A proline on a short helix lies in the middle of the site, with leucines and a phenylalanine beside it and basic side chains around the edge. The site belongs to the target, a PAS domain-containing protein from Rhodospirillales, and the binder was a helical miniprotein of 63 residues.

Target sequence: MIGEQPKGGIYNIDGDHPCEREHLLIDLAYDSSRFKDILSLWTSLRTENALPTKSDFSPHAFNRSALPYLILIDVEHDPLRFRYRLTGTMAESIQNANLTGHYVDDQEPIKLRDLLQTDLEELVRSKTPQHVRLTFTNIAGYPRRLQILRLPLSKNDQESPGEVDHILVVVQFESGE

Starting binder: MSSFSEEDYEEFLEELENDGADELLLQYARIVFQWFKDDGNDEKMEEYIEEFREEARRLRKKQ

Structure prediction before any mutation:
Amino acid sequence: MIGEQPKGGIYNIDGDHPCEREHLLIDLAYDSSRFKDILSLWTSLRTENALPTKSDFSPHAFNRSALPYLILIDVEHDPLRFRYRLTGTMAESIQNANLTGHYVDDQEPIKLRDLLQTDLEELVRSKTPQHVRLTFTNIAGYPRRLQILRLPLSKNDQESPGEVDHILVVVQFESGE
Amino acid sequence: MSSFSEEDYEEFLEELENDGADELLLQYARIVFQWFKDDGNDEKMEEYIEEFREEARRLRKKQ
């Protein structure tokens, strides 16, 4: 957690209210310039049967205005677990917390945790991008929506190609939708 | 000794802030540090460190 007080009420998810997740078509990610730029970069970096690596995604490649909206997740295997490696400041506002170093399977609220864990496990299995909308109520009682783009990354080990070891996540808040 | 500790990183962020870095540059530095943490690529980290210093000086001149 960052500090002793919540940073704001606009995006802090209220665990007592419904949290809904909707799968969106990946083509709709191009309606967001932030998603479009990063999805295009990811697509250009992959090879025919290989995912991009974390090293392929140099931080130089990101538009600086997108940086607050990024999350990078470390993927551990056997057992499969997801740990936040970094969270941008705007991405942190979803839960009013710096989640760096913490595991998805330990976070609150439980309904959000379960949705995230399910989707991340599917991403690792499918090795394909995800585009989702999350609809929730913040702790001040206001409905909020955000979109999430998730991109799998791998080591591209020549002997064991394609094992996902990181997930790049980008968020975009919707205005009133 | 060749990798940045959390304490080394915090000192570097203070240096950048004192040199004129804005919030976006500090976020960029945070992301680069976390991106390469534990990768053992000190040469690449040093190149980014110099880039951050140069950008902070540039931002100060804009003020």

Nothing here was measured: the complexes were predicted, and each effect on binding was inferred from the computed interface.

The binder's second helix lay across the target's central proline, P59, and its third helix reached the target's H60 and R64. Each round introduced mutations into the best binder so far, called the reference. Mutated residues are always the binder's, and the partners named for them are the target's.

## Round 1: I31L, Q34F, W35V

I31 lay against the target's L67 and L86, while Q34 touched L86 and hydrogen-bonded through its backbone to R85. W35 sat in a pocket lined by K54, F57, P59, F62, L72, L86 and L168. Together, the mutations were predicted to weaken binding. The variant could not be placed reliably. Valine fills far less space than tryptophan, a plausible cause, though the other changes may have contributed.

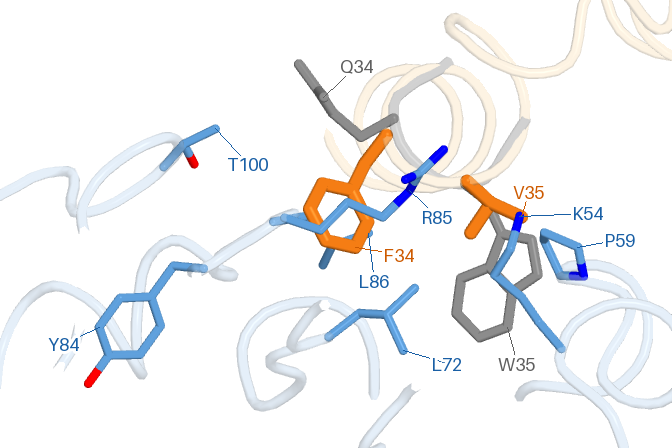
W35V and Q34F, overlaid on the earlier pose near target K54, P59, R85 and L86, with old side chains gray, new ones orange and target residues blue. Only one of the repeated predictions is pictured each time, with dashes for its possible hydrogen bonds; the text goes by what most predictions agree on, which may be fewer bonds.

## Round 2: W35L

Besides filling its pocket, W35 donated a hydrogen bond from its ring to the backbone of the target's K54. Leucine in its place was predicted to diminish binding, and left the pose uncertain. Hydrophobicity alone was apparently insufficient, since leucine has neither the indole's broad face nor its NH.

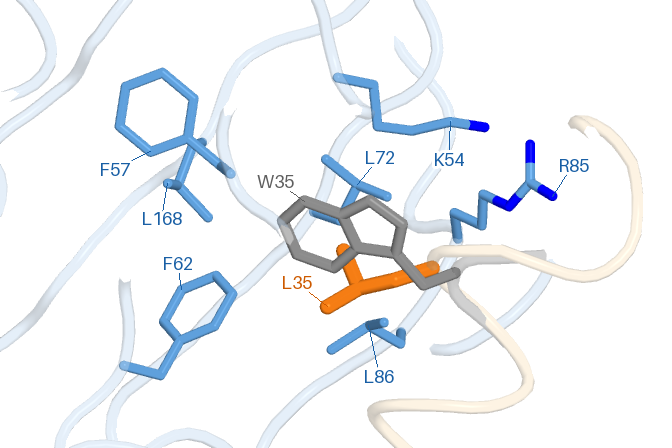
W35L with target K54, F57, F62, L72 and L86.

## Round 3: F36H, E51R, E55K

F36 rested on the target's P59. On the third helix, E51 and E55 formed salt bridges with R64, and E51 also hydrogen-bonded to H60. Predicted binding weakened, and no dependable pose emerged. Positive charges facing an arginine probably repelled it, although the more polar ring at position 36 could share the blame.

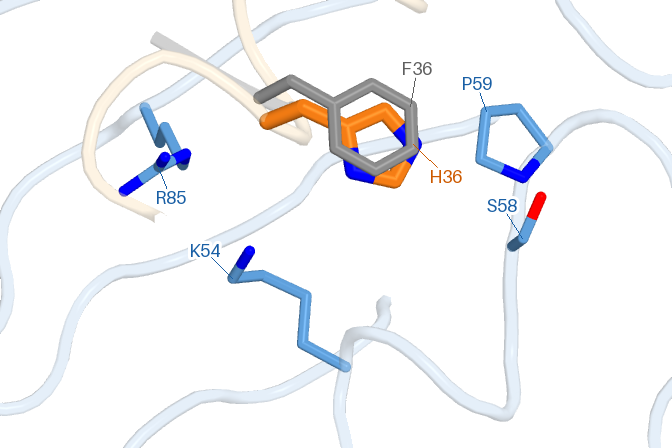
F36H with target K54, S58, P59 and R85.

## Round 4: L24W, W35M

L24 only grazed the target's R64, whereas W35 reached deep among its hydrophobic residues. This pair was predicted to diminish binding. The model left the binder's position unresolved. A flexible methionine may be a poor stand-in for a rigid indole, but the added bulk at position 24 was not tested separately.

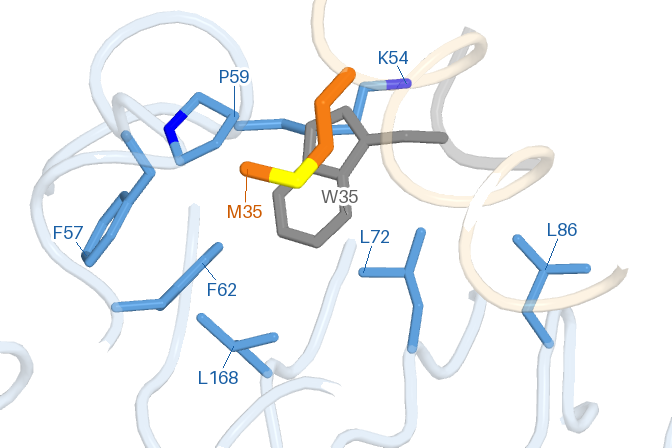
W35M with target F57, P59, F62, L72 and L168.

## Round 5: D39G, E55R

D39, in the loop after the second helix, paired with the target's K54 and R85, and E55 paired with R64. Replacing both was predicted to weaken binding. There was no trustworthy pose to inspect, but the mutations removed acids from both basic edges of the site, which suggests a loss of charge complementarity.

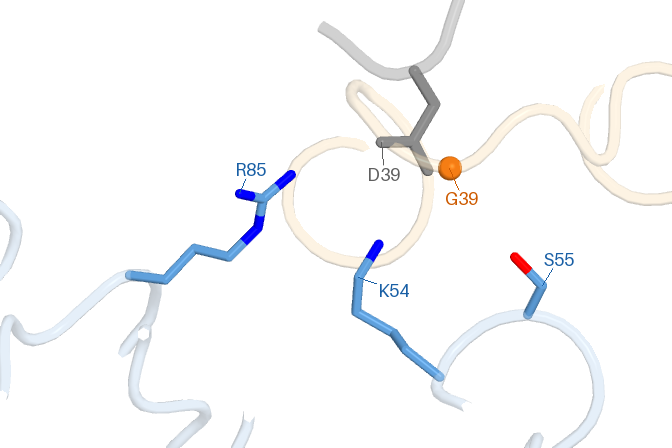
D39G with target K54, S55 and R85.

## Round 6: L25E, E51S

L25 made only glancing contact with the target's R64, while E51 engaged both R64 and H60. Binding was predicted to diminish, with the placement again in doubt. Serine is uncharged and probably too short to reach E51's partners, and a glutamate at position 25 might also have disturbed the binder's own packing.

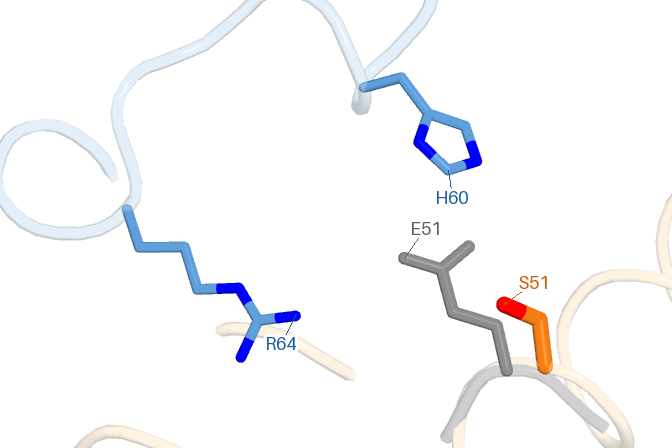
E51S, overlaid on the earlier pose, with target H60 and R64.

## Round 7: Y28F, Q34F, F36V

Y28 lay against the target's P59, R64 and L67, Q34 against L86, and F36 against P59. Predicted binding was essentially unchanged, so the starting design remained the reference.

F28 added contact with H60, and F34 leaned on R85 and L86, while V36 scarcely reached P59. Elsewhere, the binder's R30 found the backbone of the target's T87, but its W35, K37 and D39 lost their polar links to R85. Gains and losses may have cancelled.

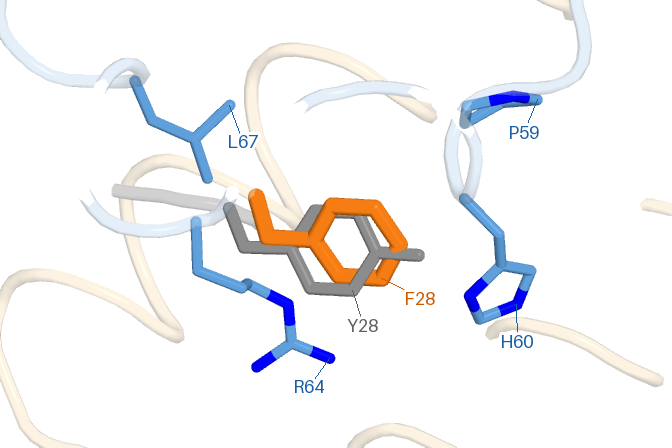
Y28F with target P59, H60, R64 and L67.

## Round 8: Q27E

Q27, early in the second helix, touched the target's T89 without hydrogen-bonding to it. Glutamate here was predicted to boost binding, and the variant became the reference.

E27 kept the contact and formed hydrogen bonds to both the backbone and side chain of T89. That threonine lies in a helix just after a loop, where a carboxylate could plausibly cap an exposed backbone NH while also accepting from the hydroxyl.

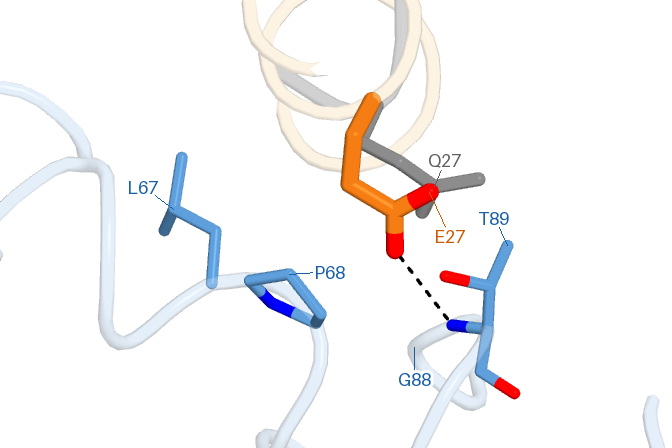
Q27E with target L67, P68, G88 and T89.

## Round 9: Q34S

Q34 touched the target's L86 and hydrogen-bonded to R85. Shortening it to serine made little difference to predicted binding, and the change was not kept. S34 preserved both interactions. The hydrogen bond came from the binder's backbone, which probably explains why the glutamine was dispensable.

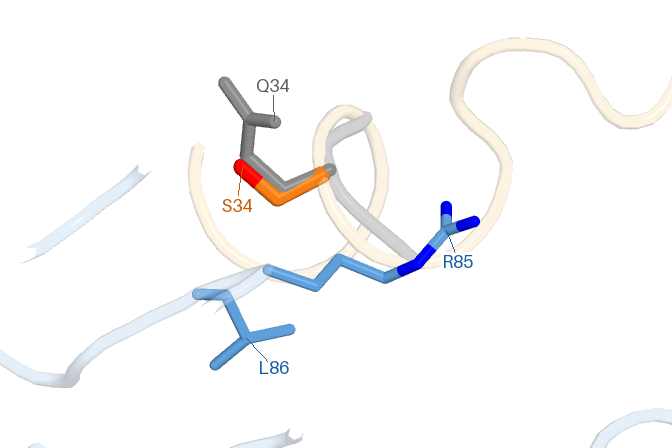
Q34S with target R85 and L86.

## Round 10: E27Y, F36I

E27 was hydrogen-bonded to the target's T89, and F36 covered part of P59. The two substitutions were predicted to weaken binding, and the model settled on no clear arrangement. Tyrosine seems unlikely to reproduce a compact carboxylate's hold on T89, though the loss of the ring at position 36 may also have mattered.

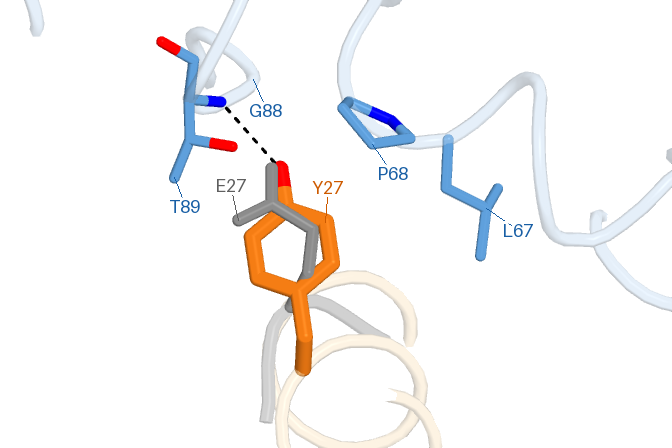
E27Y with target L67, P68, G88 and T89.

## Round 11: I31V, W35D, Y48N

I31 met the target's L67 and L86, and W35 occupied the neighboring pocket. Y48, on the third helix, lay over P59 and H60 and hydrogen-bonded to S58 and H60. This combination was predicted to diminish binding sharply. No credible pose remained. All three side chains shrank, and putting a charge into the largely nonpolar pocket was probably especially costly.

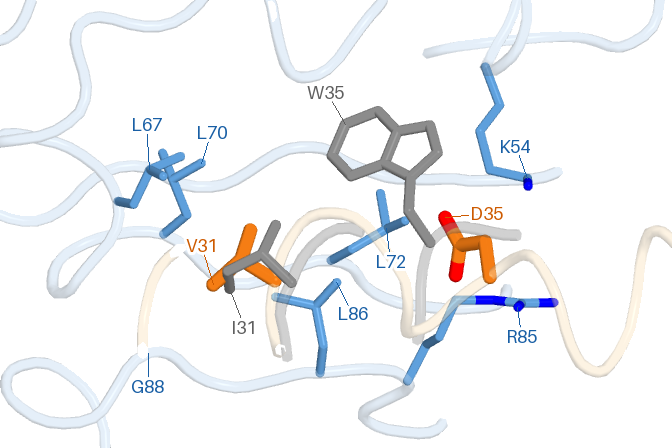
W35D and I31V, overlaid on the earlier pose, with target K54, L67, L72 and L86.

## Round 12: Y28D

In the reference, Y28 hydrogen-bonded to the target's H60 and lay against R64 and L67. With aspartate there, predicted binding weakened.

D28 still touched R64 and L67 and even gained a salt bridge to R64, but lost the bond to H60. The ion pair apparently could not make up for an aromatic ring covering this partly hydrophobic surface.

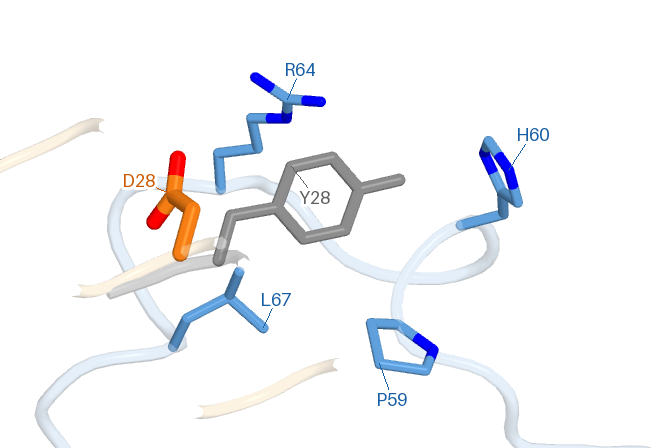
Y28D with target P59, H60, R64 and L67.

## Round 13: L24V, E27A, K37R

L24 brushed the target's R64, E27 bonded to T89, and the backbone of K37 bonded to R85. The set was predicted to diminish binding.

R37 kept the backbone bond, but neither V24 nor A27 stayed in contact with the target, and the binder's Y28 lost its bond to H60. Given round 8, the missing carboxylate at position 27 was the likeliest cause.

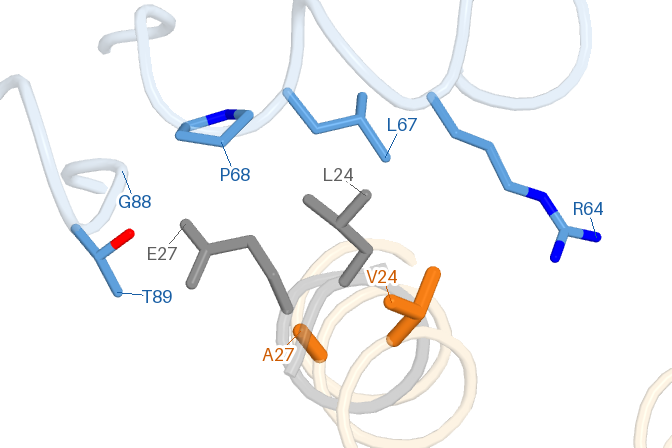
E27A and L24V with target R64, L67, P68 and T89.

## Round 14: L24E, Y28F

L24 sat at the fringe of the target's R64, and Y28 contacted H60, R64 and L67. The pair was predicted to strengthen binding, and both mutations joined E27 in the reference.

E24 lay against R64, though without a salt bridge, and F28 spread across P59, H60, R64 and L67. The binder's R30 gained a salt bridge to the target's E92, while its E51 lost the one to R64. Better ring seating and an acid near the arginine could both have helped, but neither mutation was tested alone.

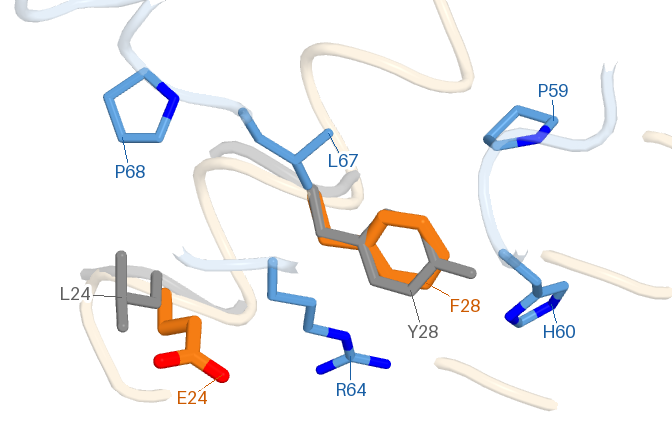
Y28F and L24E with target P59, H60, R64 and L67.

## Round 15: R30K

R30 hydrogen-bonded to the backbone of the target's T87 and paired with E92. Lysine left predicted binding about where it was, so the reference retained arginine. K30 made the same interactions, suggesting that either long, positive side chain could serve.

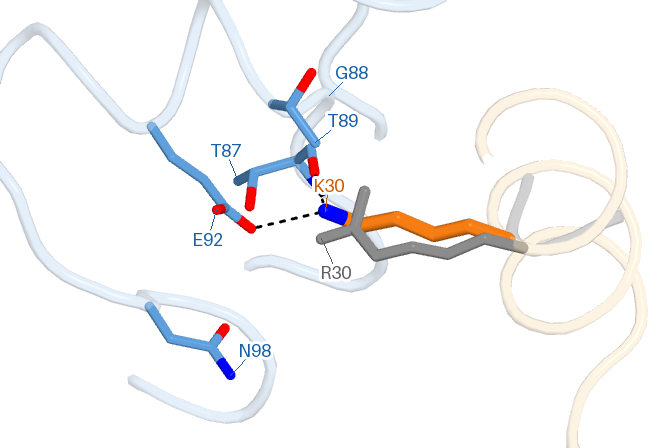
R30K with target T87, T89 and E92.

## Round 16: E55Y

The binder's E55 formed a salt bridge with the target's R64. This single mutation was predicted to weaken binding substantially.

Y55 made no lasting contact. The binder's E24 also lost touch with R64, its E27 with L67, and its R30 no longer paired with E92. With the E51 bridge already gone, E55 may have been holding the arginine, and this end of the interface, in place.

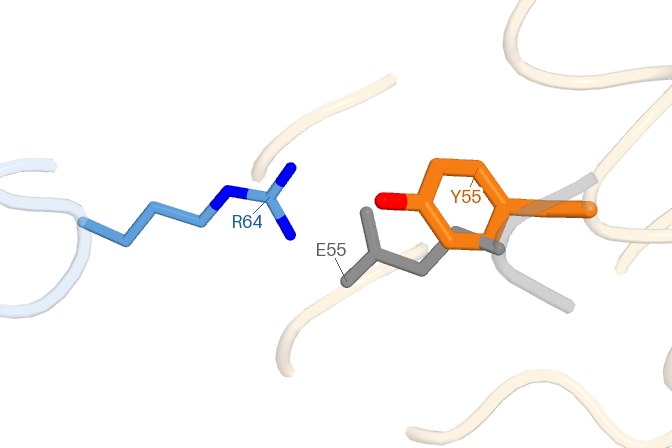
E55Y with target R64.

## Round 17: I31V, W35D, K37D

I31 contacted the target's L67 and L86, W35 filled the pocket, and K37 bonded through its backbone to R85. A large drop in binding was predicted, and the complex could not be modelled with any certainty. The shared mutations with round 11, I31V and W35D, point to a stripped hydrophobic center, without separating their effects.

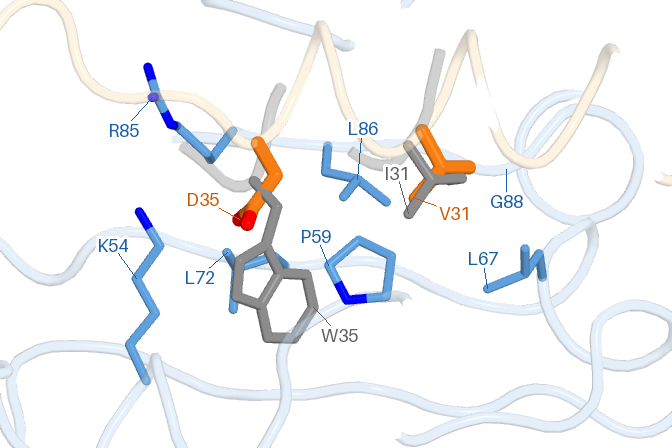
W35D and I31V with target K54, P59, L67, L72 and L86.

## Round 18: R30K, Q34F, K44E

R30 engaged the target's T87 and E92, and Q34 its R85 and L86. K44, on the third helix, had no persistent partner on the target. These mutations were predicted to boost binding, and all three were carried forward.

K30 kept the arginine's interactions, and F34 retained those of the glutamine while extending to T100. E44 stayed clear of the target. Since R30K alone had been neutral, the gain may reflect the larger surface of F34 or a more negative binder facing a basic site. Q34F had brought no net gain alongside other changes in round 7, so the credit remained uncertain.

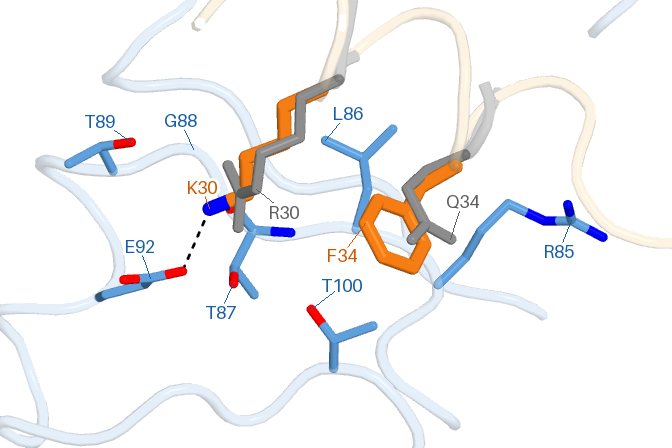
R30K and Q34F with target R85, L86, T87, E92 and T100.

## Round 19: N18E

N18, on the first helix, lay away from the interface. Glutamate had no appreciable effect on predicted binding and was not adopted. It made no regular contact either, so the extra charge was presumably too remote to matter.

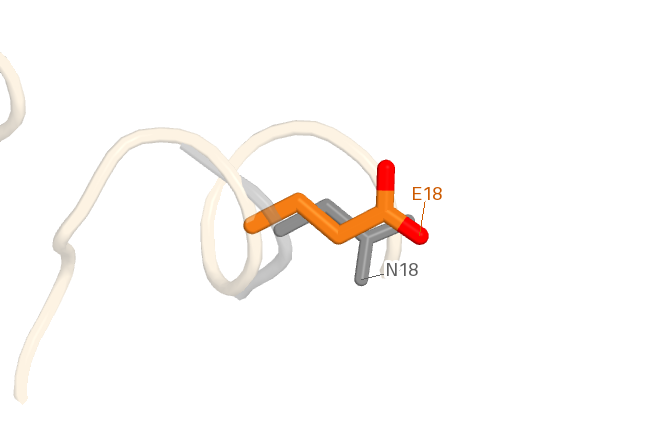
N18E, with no target residue near enough to be drawn.

## The final design

The best binder overall came from round 18 and carried L24E, Q27E, Y28F, R30K, Q34F and K44E. It was predicted to bind far more strongly than the starting design, with a well-defined modelled interface.

Final binder: MSSFSEEDYEEFLEELENDGADEELLEFAKIVFFWFKDDGNDEEMEEYIEEFREEARRLRKKQ

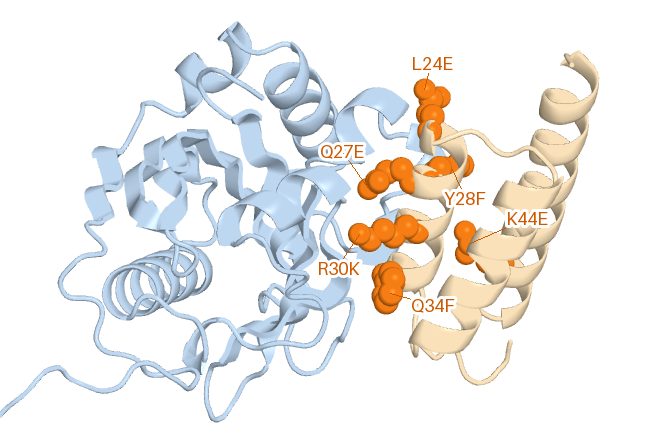
The final complex, with the target pale blue, the binder pale orange and side chains that differ from the start as orange spheres.

The predictions favored a hydrophobic center built on the binder's second helix. W35 filled the target's pocket around F57, F62 and L72, and every variant lacking it fared worse. An aromatic ring suited position 28, against the target's P59, H60, R64 and L67. The binder's I31 covered the target's L67 and L86, and its V32, F36 and Y48 surrounded P59, though these were never varied alone. Position 34 accepted small or large side chains, with phenylalanine reaching the target's T100.

Around that center, the models favored matched polar groups: glutamate at position 27 for the target's T89, glutamate at 55 for its R64, and lysine or arginine at 30 for its T87 and E92. With less direct evidence, they also supported acids at 39, facing the target's K54 and R85, and at 24 and 51, near its R64 and H60. The changes they disfavored were shrinking or charging position 35, trading the ring at 28 for an acid, and replacing the acids at the rim with neutral or positive side chains.